The target is a UspA domain-containing protein.

Target sequence: MVSEIEYKRKFLVVIDETEECDRALTFAAFRTKRTGGTVVLMSVVAQPEFIGMGVEDVLRAEAVEEAERNLDMRLARVREIGDVRAESVIREGNGAEQIEDVIARDKDIAILVLAASKSPEGPGPLVTHFAARANVLPIPLTIVPGRMSDEEIIAIC

Starting minibinder sequence: HELIVRVRFDSMDEYARLSRAITRVANHELGYAKRGPEFIKIDGQRYFILFFGPASPAEQRAIRAQ

In silico complex, binder last:
């Protein structure tokens, strides 16, 4: 008997407060629509500083709930595209470290998709970090320019 | 990660209460420190996942100061 491995290919997309993250989301969603698989939407919230008297709990709740709202909005956009499976995950801590850990932990993640900032000062800290470490990243990295329109992105998917 | 705990929850207050109780046990009975939570949804239900590993010397001092 030949067992067919049910293929799950996941595109990992990082969602933050920037408009540019939607460039990466559009790319991943439309690629996934054509190829099958899943888009994993990931947010990283800062670890709240310990202050005492329950303040940490309030800060964490606010950060997680905001991340949930941002992710829910993007999940709704992915559903509107249609025929795309999507998951979401929120981690707490350092952004680059948490992204590396998620990739290491979930072997179905096949590609990391980031958007480059439009800023003249540089492409952003995650792009800088992962591009500098591309020689040790276990999966491909795709960087979507922040200036690309939806139409331009869709045309190359 | 040496210990992974997944728990369904309904509110961030419930997360805070359950997470604190679980972390206390991991800290004081196993000498493990919390590495950070993950929050996910499965079939519309919210879950948190706690990851624990052996506490560093700095983490051991922080735990004892509690």
């Amino acid at each position: 008997m030949v067992s067919e491995i049910e293929y799950k290919r996941k595109f990992l997309v990082v969602i933050d407060e920037t408009e540019e993250c939607d460039r990466a989301l559009t790319f991943a969603a439309f690629r996934t629509k054509r190829t099958g698989g899943t888009v994993v939407l990931m947010s990283v919230v800062a670890q709240p500083e310990f202050i005492g008297m329950g303040v940490e709990d309030v800060l964490r709740a606010e950060a997680v709930e905001e991340a949930e709202r941002n992710l829910d909005m993007r999940l709704a956009r992915v559903r509107e595209i249609g025929d795309v499976r999507a998951e979401s995950v929120i981690r707490e801590g350092n952004g680059a470290e948490q992204i590396e850990d998620v990739i290491a932990r979930d072997k179905d993640i096949a590609i990391l998709v980031l958007a480059a900032s439009k800023s003249p000062e540089g492409p952003g800290p995650l792009v800088t970090h992962f591009a500098a470490r591309a020689n040790v990243l276990p999966i491909p990295l795709t960087i979507v320019p922040g200036r690309m329109s939806d139409e331009e992105i869709i045309a190359i998917c | 990660h040496e210990l992974i705990v997944r728990v369904r929850f309904d509110s961030m207050d419930e997360y805070a209460r359950l997470s604190r109780a679980i972390t206390r046990v991991a800290n004081h009975e196993l000498g493990y420190a919390k590495r950070g939570p993950e929050f996910i949804k499965i079939d519309g239900q919210r879950y948190f996942i706690l990851f624990f590993g052996p506490a560093s010397p700095a983490e051991q001092r922080a735990i004892r100061a509690q």

All structures and binding outcomes described here are computed predictions, not measurements.

The first round puts tyrosine in place of binder Glu38, and the variant is predicted to bind far worse. On the binder's second strand, the glutamate lies against target Val89 and Arg91 and forms a salt bridge with the arginine. Tyrosine touches both residues but cannot pair charges, which probably contributes to the loss. The starting design remains the parent sequence.

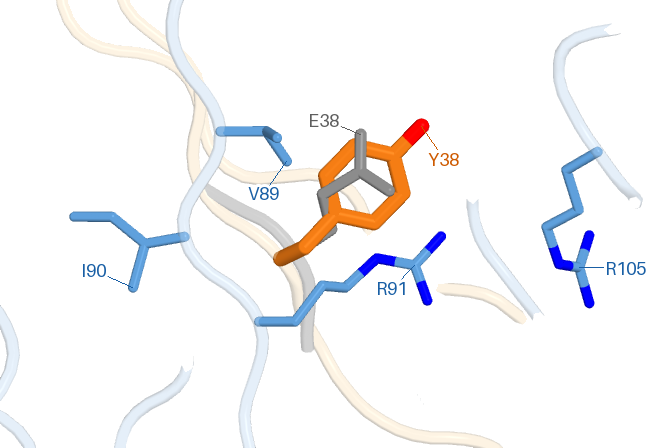
Tyrosine (orange) in place of binder Glu38 (gray), with target Val89, Ile90, Arg91 and Arg105 (blue). The close-ups each come from a single predicted structure, whose polar contacts are dashed; the description keeps to bonds found in a majority of the models.

Valine in place of Met12, on the binder's first helix, brings a large predicted loss. Methionine rests on a target helix at Arg60, Ala61 and Val64, whereas the valine variant cannot be placed reliably on the target. A short, branched side chain may lack the necessary reach.

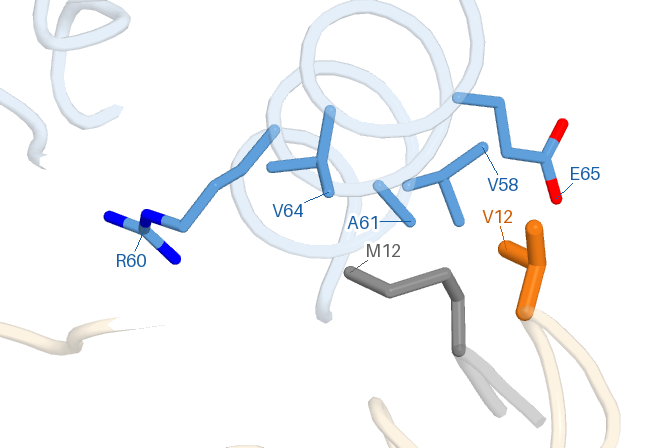
Valine in place of binder Met12, with target Arg60, Ala61 and Val64.

With tryptophan in place of Glu38, the binder comes out behind in the prediction. The indole keeps contact with target Val89 and Arg91 and extends to Val102 and Arg105, but the salt bridge disappears. The added surface may explain why tryptophan costs less than tyrosine, although it does not make up for the glutamate.

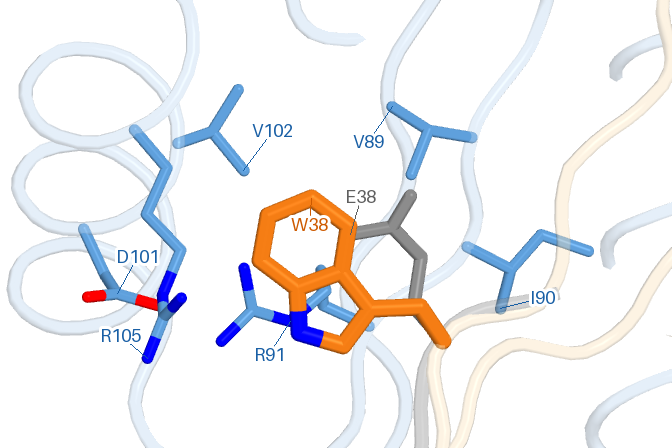
Tryptophan in place of binder Glu38, with target Val89, Arg91, Val102 and Arg105.

The next round puts glutamine in place of binder Pro37, glycine in place of Glu38 and aspartate in place of Phe39, a combination predicted to be strongly deleterious. In the parent sequence, this stretch makes backbone hydrogen bonds to target Glu92 and Ile90, and its phenyl ring sits against target Val64 and Ile90. The variant has no dependable binding mode, and the loss cannot be assigned to any single change.

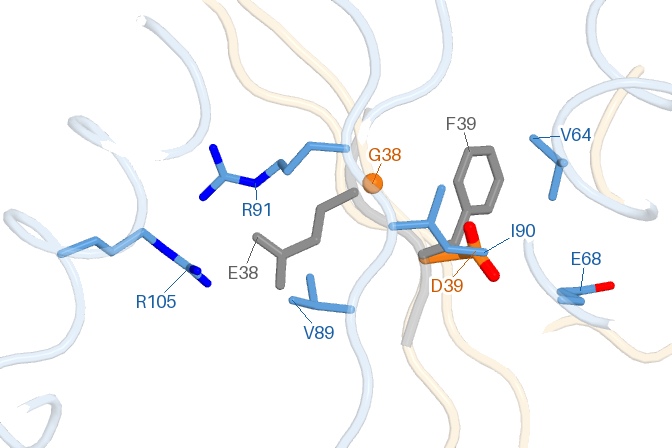
Aspartate in place of binder Phe39 and glycine in place of Glu38, laid onto the parent's pose, with target Val64, Ile90 and Arg91.

Isoleucine in place of binder Phe39 is predicted to bind far worse. The contacts of phenylalanine with target Val64 and Ile90 give way to a complex too uncertain to interpret. Since isoleucine is also hydrophobic, the site appears to need the ring's size or flat shape.

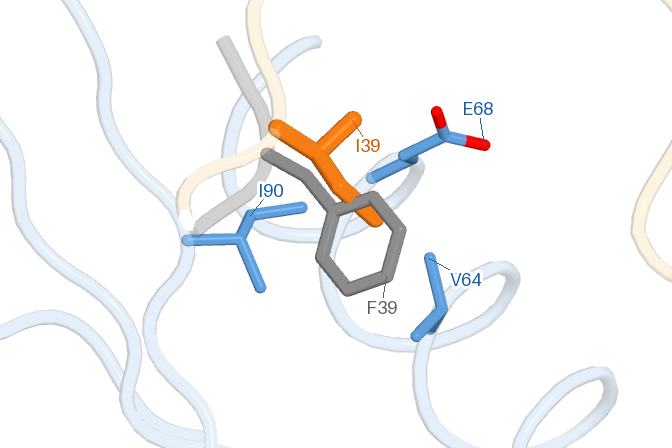
Isoleucine in place of binder Phe39, with target Val64, Glu68 and Ile90.

Isoleucine in place of binder Pro37 gives a predicted gain and enters the parent sequence. Both residues lie against target Glu92, although the backbone hydrogen bond to it is no longer seen, and binder Met12 loses touch with target Arg60. These contacts do not explain the gain; one possibility is that β-branched isoleucine suits a strand better than proline does.

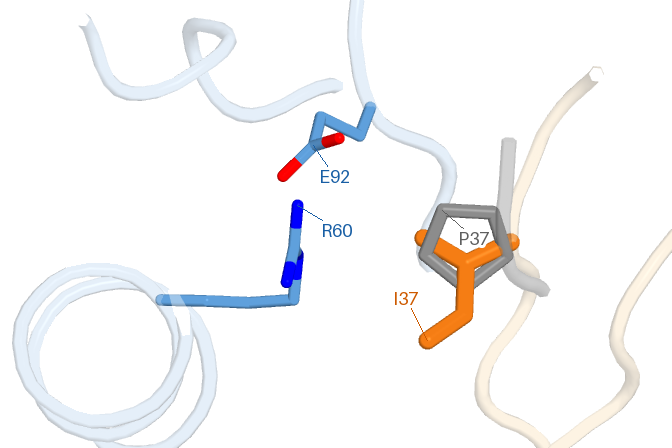
Isoleucine in place of binder Pro37, with target Arg60 and Glu92.

Phenylalanine in place of binder Tyr15, together with asparagine in place of Glu38, comes out far behind in the prediction. On the binder's first helix, phenylalanine still meets target Arg60 but lacks tyrosine's hydrogen bond to it. Asparagine reduces the salt bridge with target Arg91 to a hydrogen bond, and binder Phe51 loses contact with that arginine. Either change, or both, could be responsible.

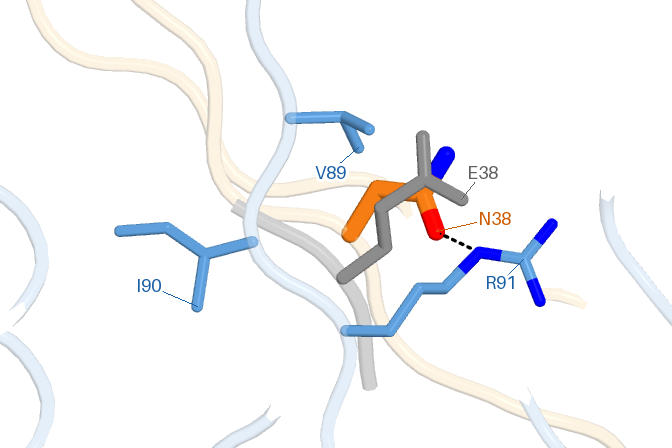
Asparagine in place of binder Glu38, with target Val89, Ile90 and Arg91.

With isoleucine in place of Ala16 and asparagine in place of Ile42, the binder is predicted to bind better, and both changes are carried forward. Alanine touches only target Asp57, while isoleucine also reaches Val58. Along the same binder helix, Tyr15 shifts its packing from target Arg60 to Ala61, and binder Arg20 gains a hydrogen bond to the backbone of target Gly54. Binder position 42 has no lasting contact before or after, so the larger hydrophobic residue at 16 is the likelier cause, though it is not tested alone.

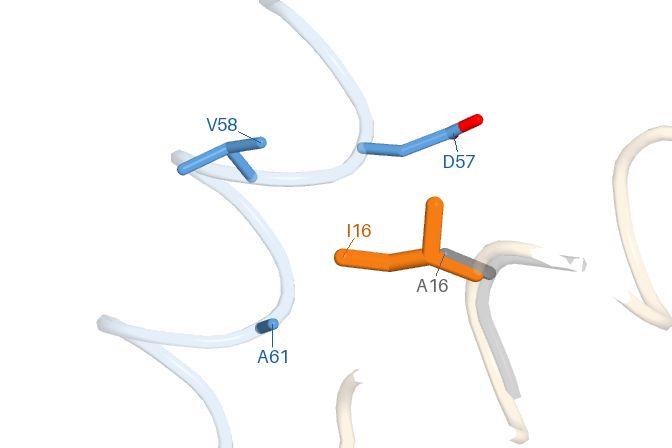
Isoleucine in place of binder Ala16, with target Asp57, Val58 and Ala61.

Aspartate in place of binder Phe39, now as a single change, produces a large predicted loss. The backbone hydrogen bond to target Ile90 survives, but the ring's contacts with target Arg60 and Val64 vanish, and the new carboxylate sits near target Glu68. Lost packing and charge repulsion plausibly act together.

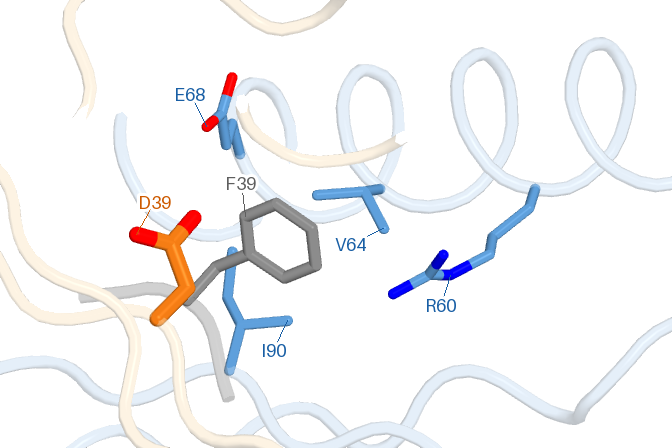
Aspartate in place of binder Phe39, with target Arg60, Val64, Glu68 and Ile90.

A round combining asparagine in place of binder Arg20 with glutamate in place of Arg46 is predicted to be deleterious. Arg20 bonds to the target's Gly54 backbone and pairs with its Asp57, which asparagine only grazes. On the binder's third strand, Arg46 forms a salt bridge with target Glu68, whereas glutamate brings like charges together. Both changes remove complementary charge, and their costs cannot be separated.

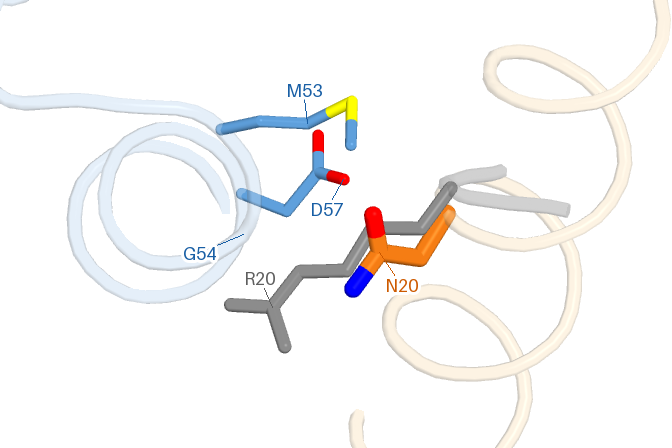
Asparagine in place of binder Arg20, with target Met53, Gly54 and Asp57.

Aspartate in place of binder Glu38 is predicted to bind far worse. Like glutamate, it touches target Val89 and Arg91 and forms the salt bridge, so the contacts offer no clear explanation. Charge alone seems insufficient, and glutamate's extra methylene may allow a better geometry.

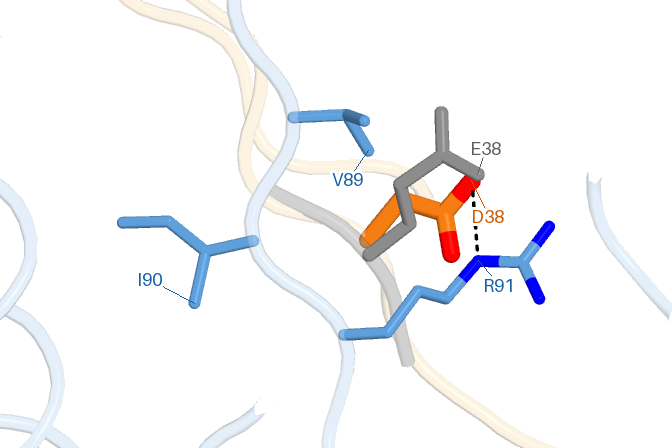
Aspartate in place of binder Glu38, with target Val89, Ile90 and Arg91.

The next round puts arginine in place of binder Ile40, isoleucine in place of Asn42 and threonine in place of Ile49; it comes out ahead in the prediction and becomes the parent sequence. Arginine preserves the contact with target Val89, despite lying near the like charge of target Arg91. The restored Ile42 meets target Glu87, and binder Lys41 gains a backbone hydrogen bond with target Ser88. Binder position 49 makes no persistent contact with either side chain. Longer strand pairing may underlie the gain, but no single change can be credited.

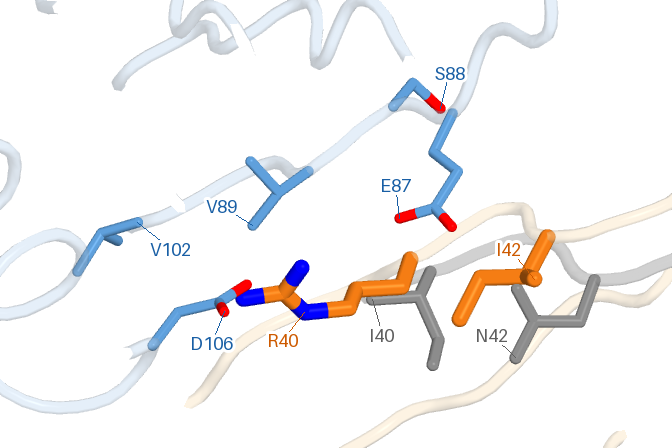
Arginine in place of binder Ile40 and isoleucine in place of Asn42, with target Glu87, Ser88 and Val89.

Aspartate in place of binder His1, with methionine in place of Lys34, is predicted to be neutral and is not retained. Position 1, in a loop, has no stable contact in either form. Methionine removes a positive charge near target Arg60 but establishes no contact of its own, suggesting that the repulsion costs little.

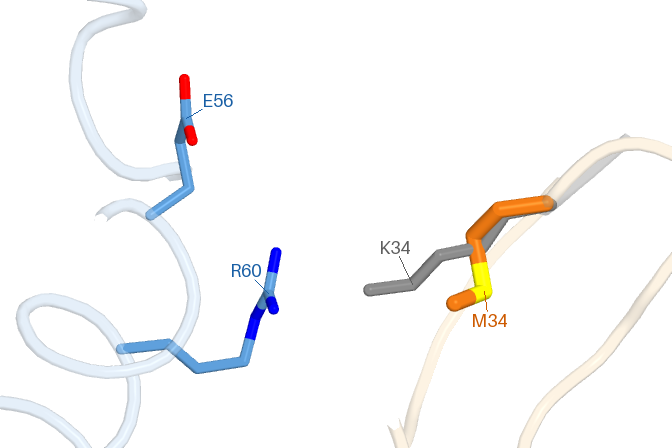
Methionine in place of binder Lys34, with target Glu56 and Arg60.

Tryptophan in place of binder Met12 leaves predicted binding about the same, so methionine stays. Both cover target Ala61, Val64 and Glu65. Set beside the valine result, this suggests that the patch accepts different hydrophobic shapes provided they reach far enough.

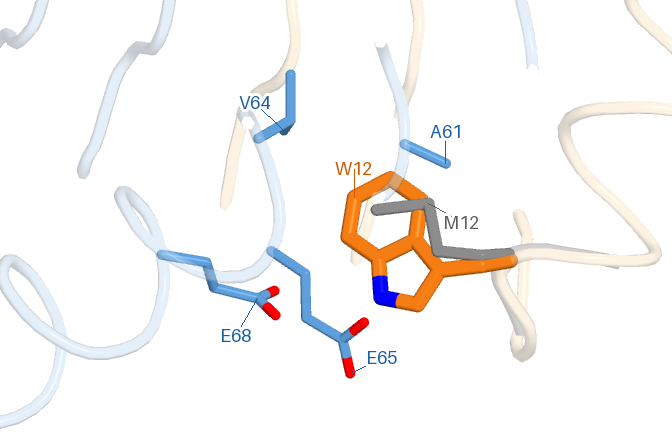
Tryptophan in place of binder Met12, with target Ala61, Val64 and Glu65.

Tyrosine in place of binder Lys34 comes out roughly level in the prediction, and the parent sequence stands. The like charge beside target Arg60 is gone, but the ring only brushes target Arg60 and Glu92, apparently too lightly to matter.

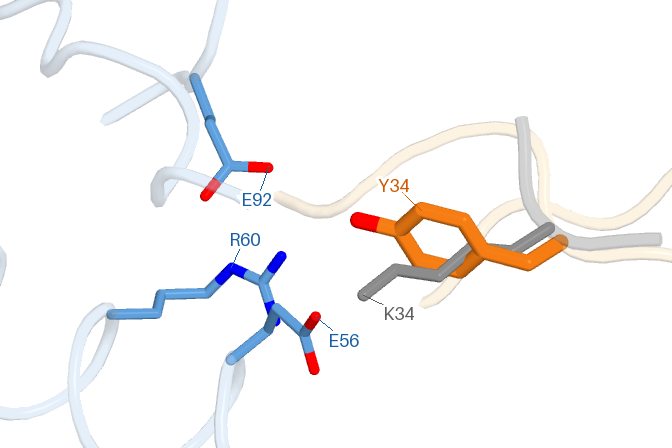
Tyrosine in place of binder Lys34, with target Glu56, Arg60 and Glu92.

Tyrosine in place of binder Ile16, aspartate in place of Glu38 and valine in place of Phe39 together give a large predicted loss. Tyrosine keeps contact with target Asp57 but not Val58. Valine lies against target Val64 and Ile90 and holds the backbone hydrogen bond, yet misses target Arg60. The hydrogen bonds from binder Tyr15 to target Arg60 and from binder Arg20 to target Gly54 also disappear. Aspartate retains its salt bridge, but it is strongly unfavorable alone, so the share of the other changes is unclear.

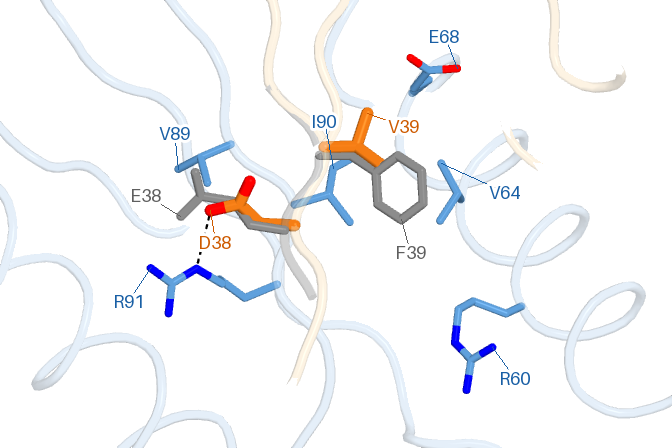
Valine in place of binder Phe39 and aspartate in place of Glu38, with target Arg60, Val64, Ile90 and Arg91.

The best design overall carries isoleucine in place of Ala16, isoleucine in place of Pro37, arginine in place of Ile40 and threonine in place of Ile49. It is predicted to bind far better than the starting design, with a confidently modelled interface.

Its sequence is: HELIVRVRFDSMDEYIRLSRAITRVANHELGYAKRGIEFRKIDGQRYFTLFFGPASPAEQRAIRAQ

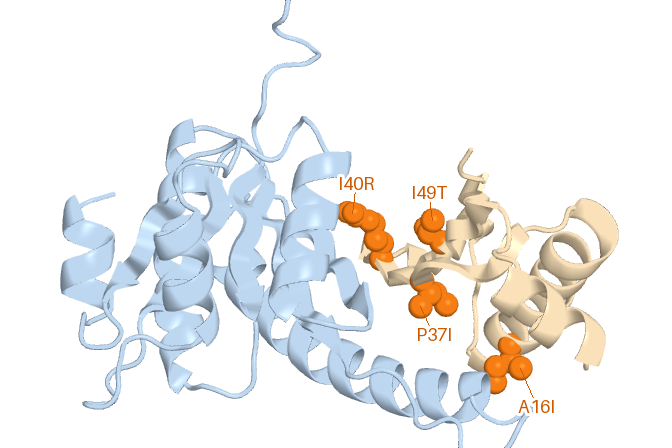
The final complex, with the target in pale blue, the binder in pale orange and side chains that differ from the start as orange spheres.

The predictions favor a binder whose second strand pairs with the target backbone at Ser88 and Ile90 while its first helix covers the target helix from Asp57 to Glu65. On that binder strand, they favor glutamate at 38, facing target Arg91, and phenylalanine at 39, against target Arg60 and Val64, with isoleucine preferred to proline at 37. On the binder helix, they favor a long or large hydrophobic residue at 12 and probably isoleucine at 16. Combined changes also support keeping binder Tyr15 for its hydrogen bond to target Arg60, and binder Arg20 and Arg46 opposite target Asp57 and Glu68. Binder position 34 appears tolerant. The predictions argue against aromatic or shorter residues at 38, β-branched or acidic residues at 39, valine at 12 and, more tentatively, negative charge beside target Glu68.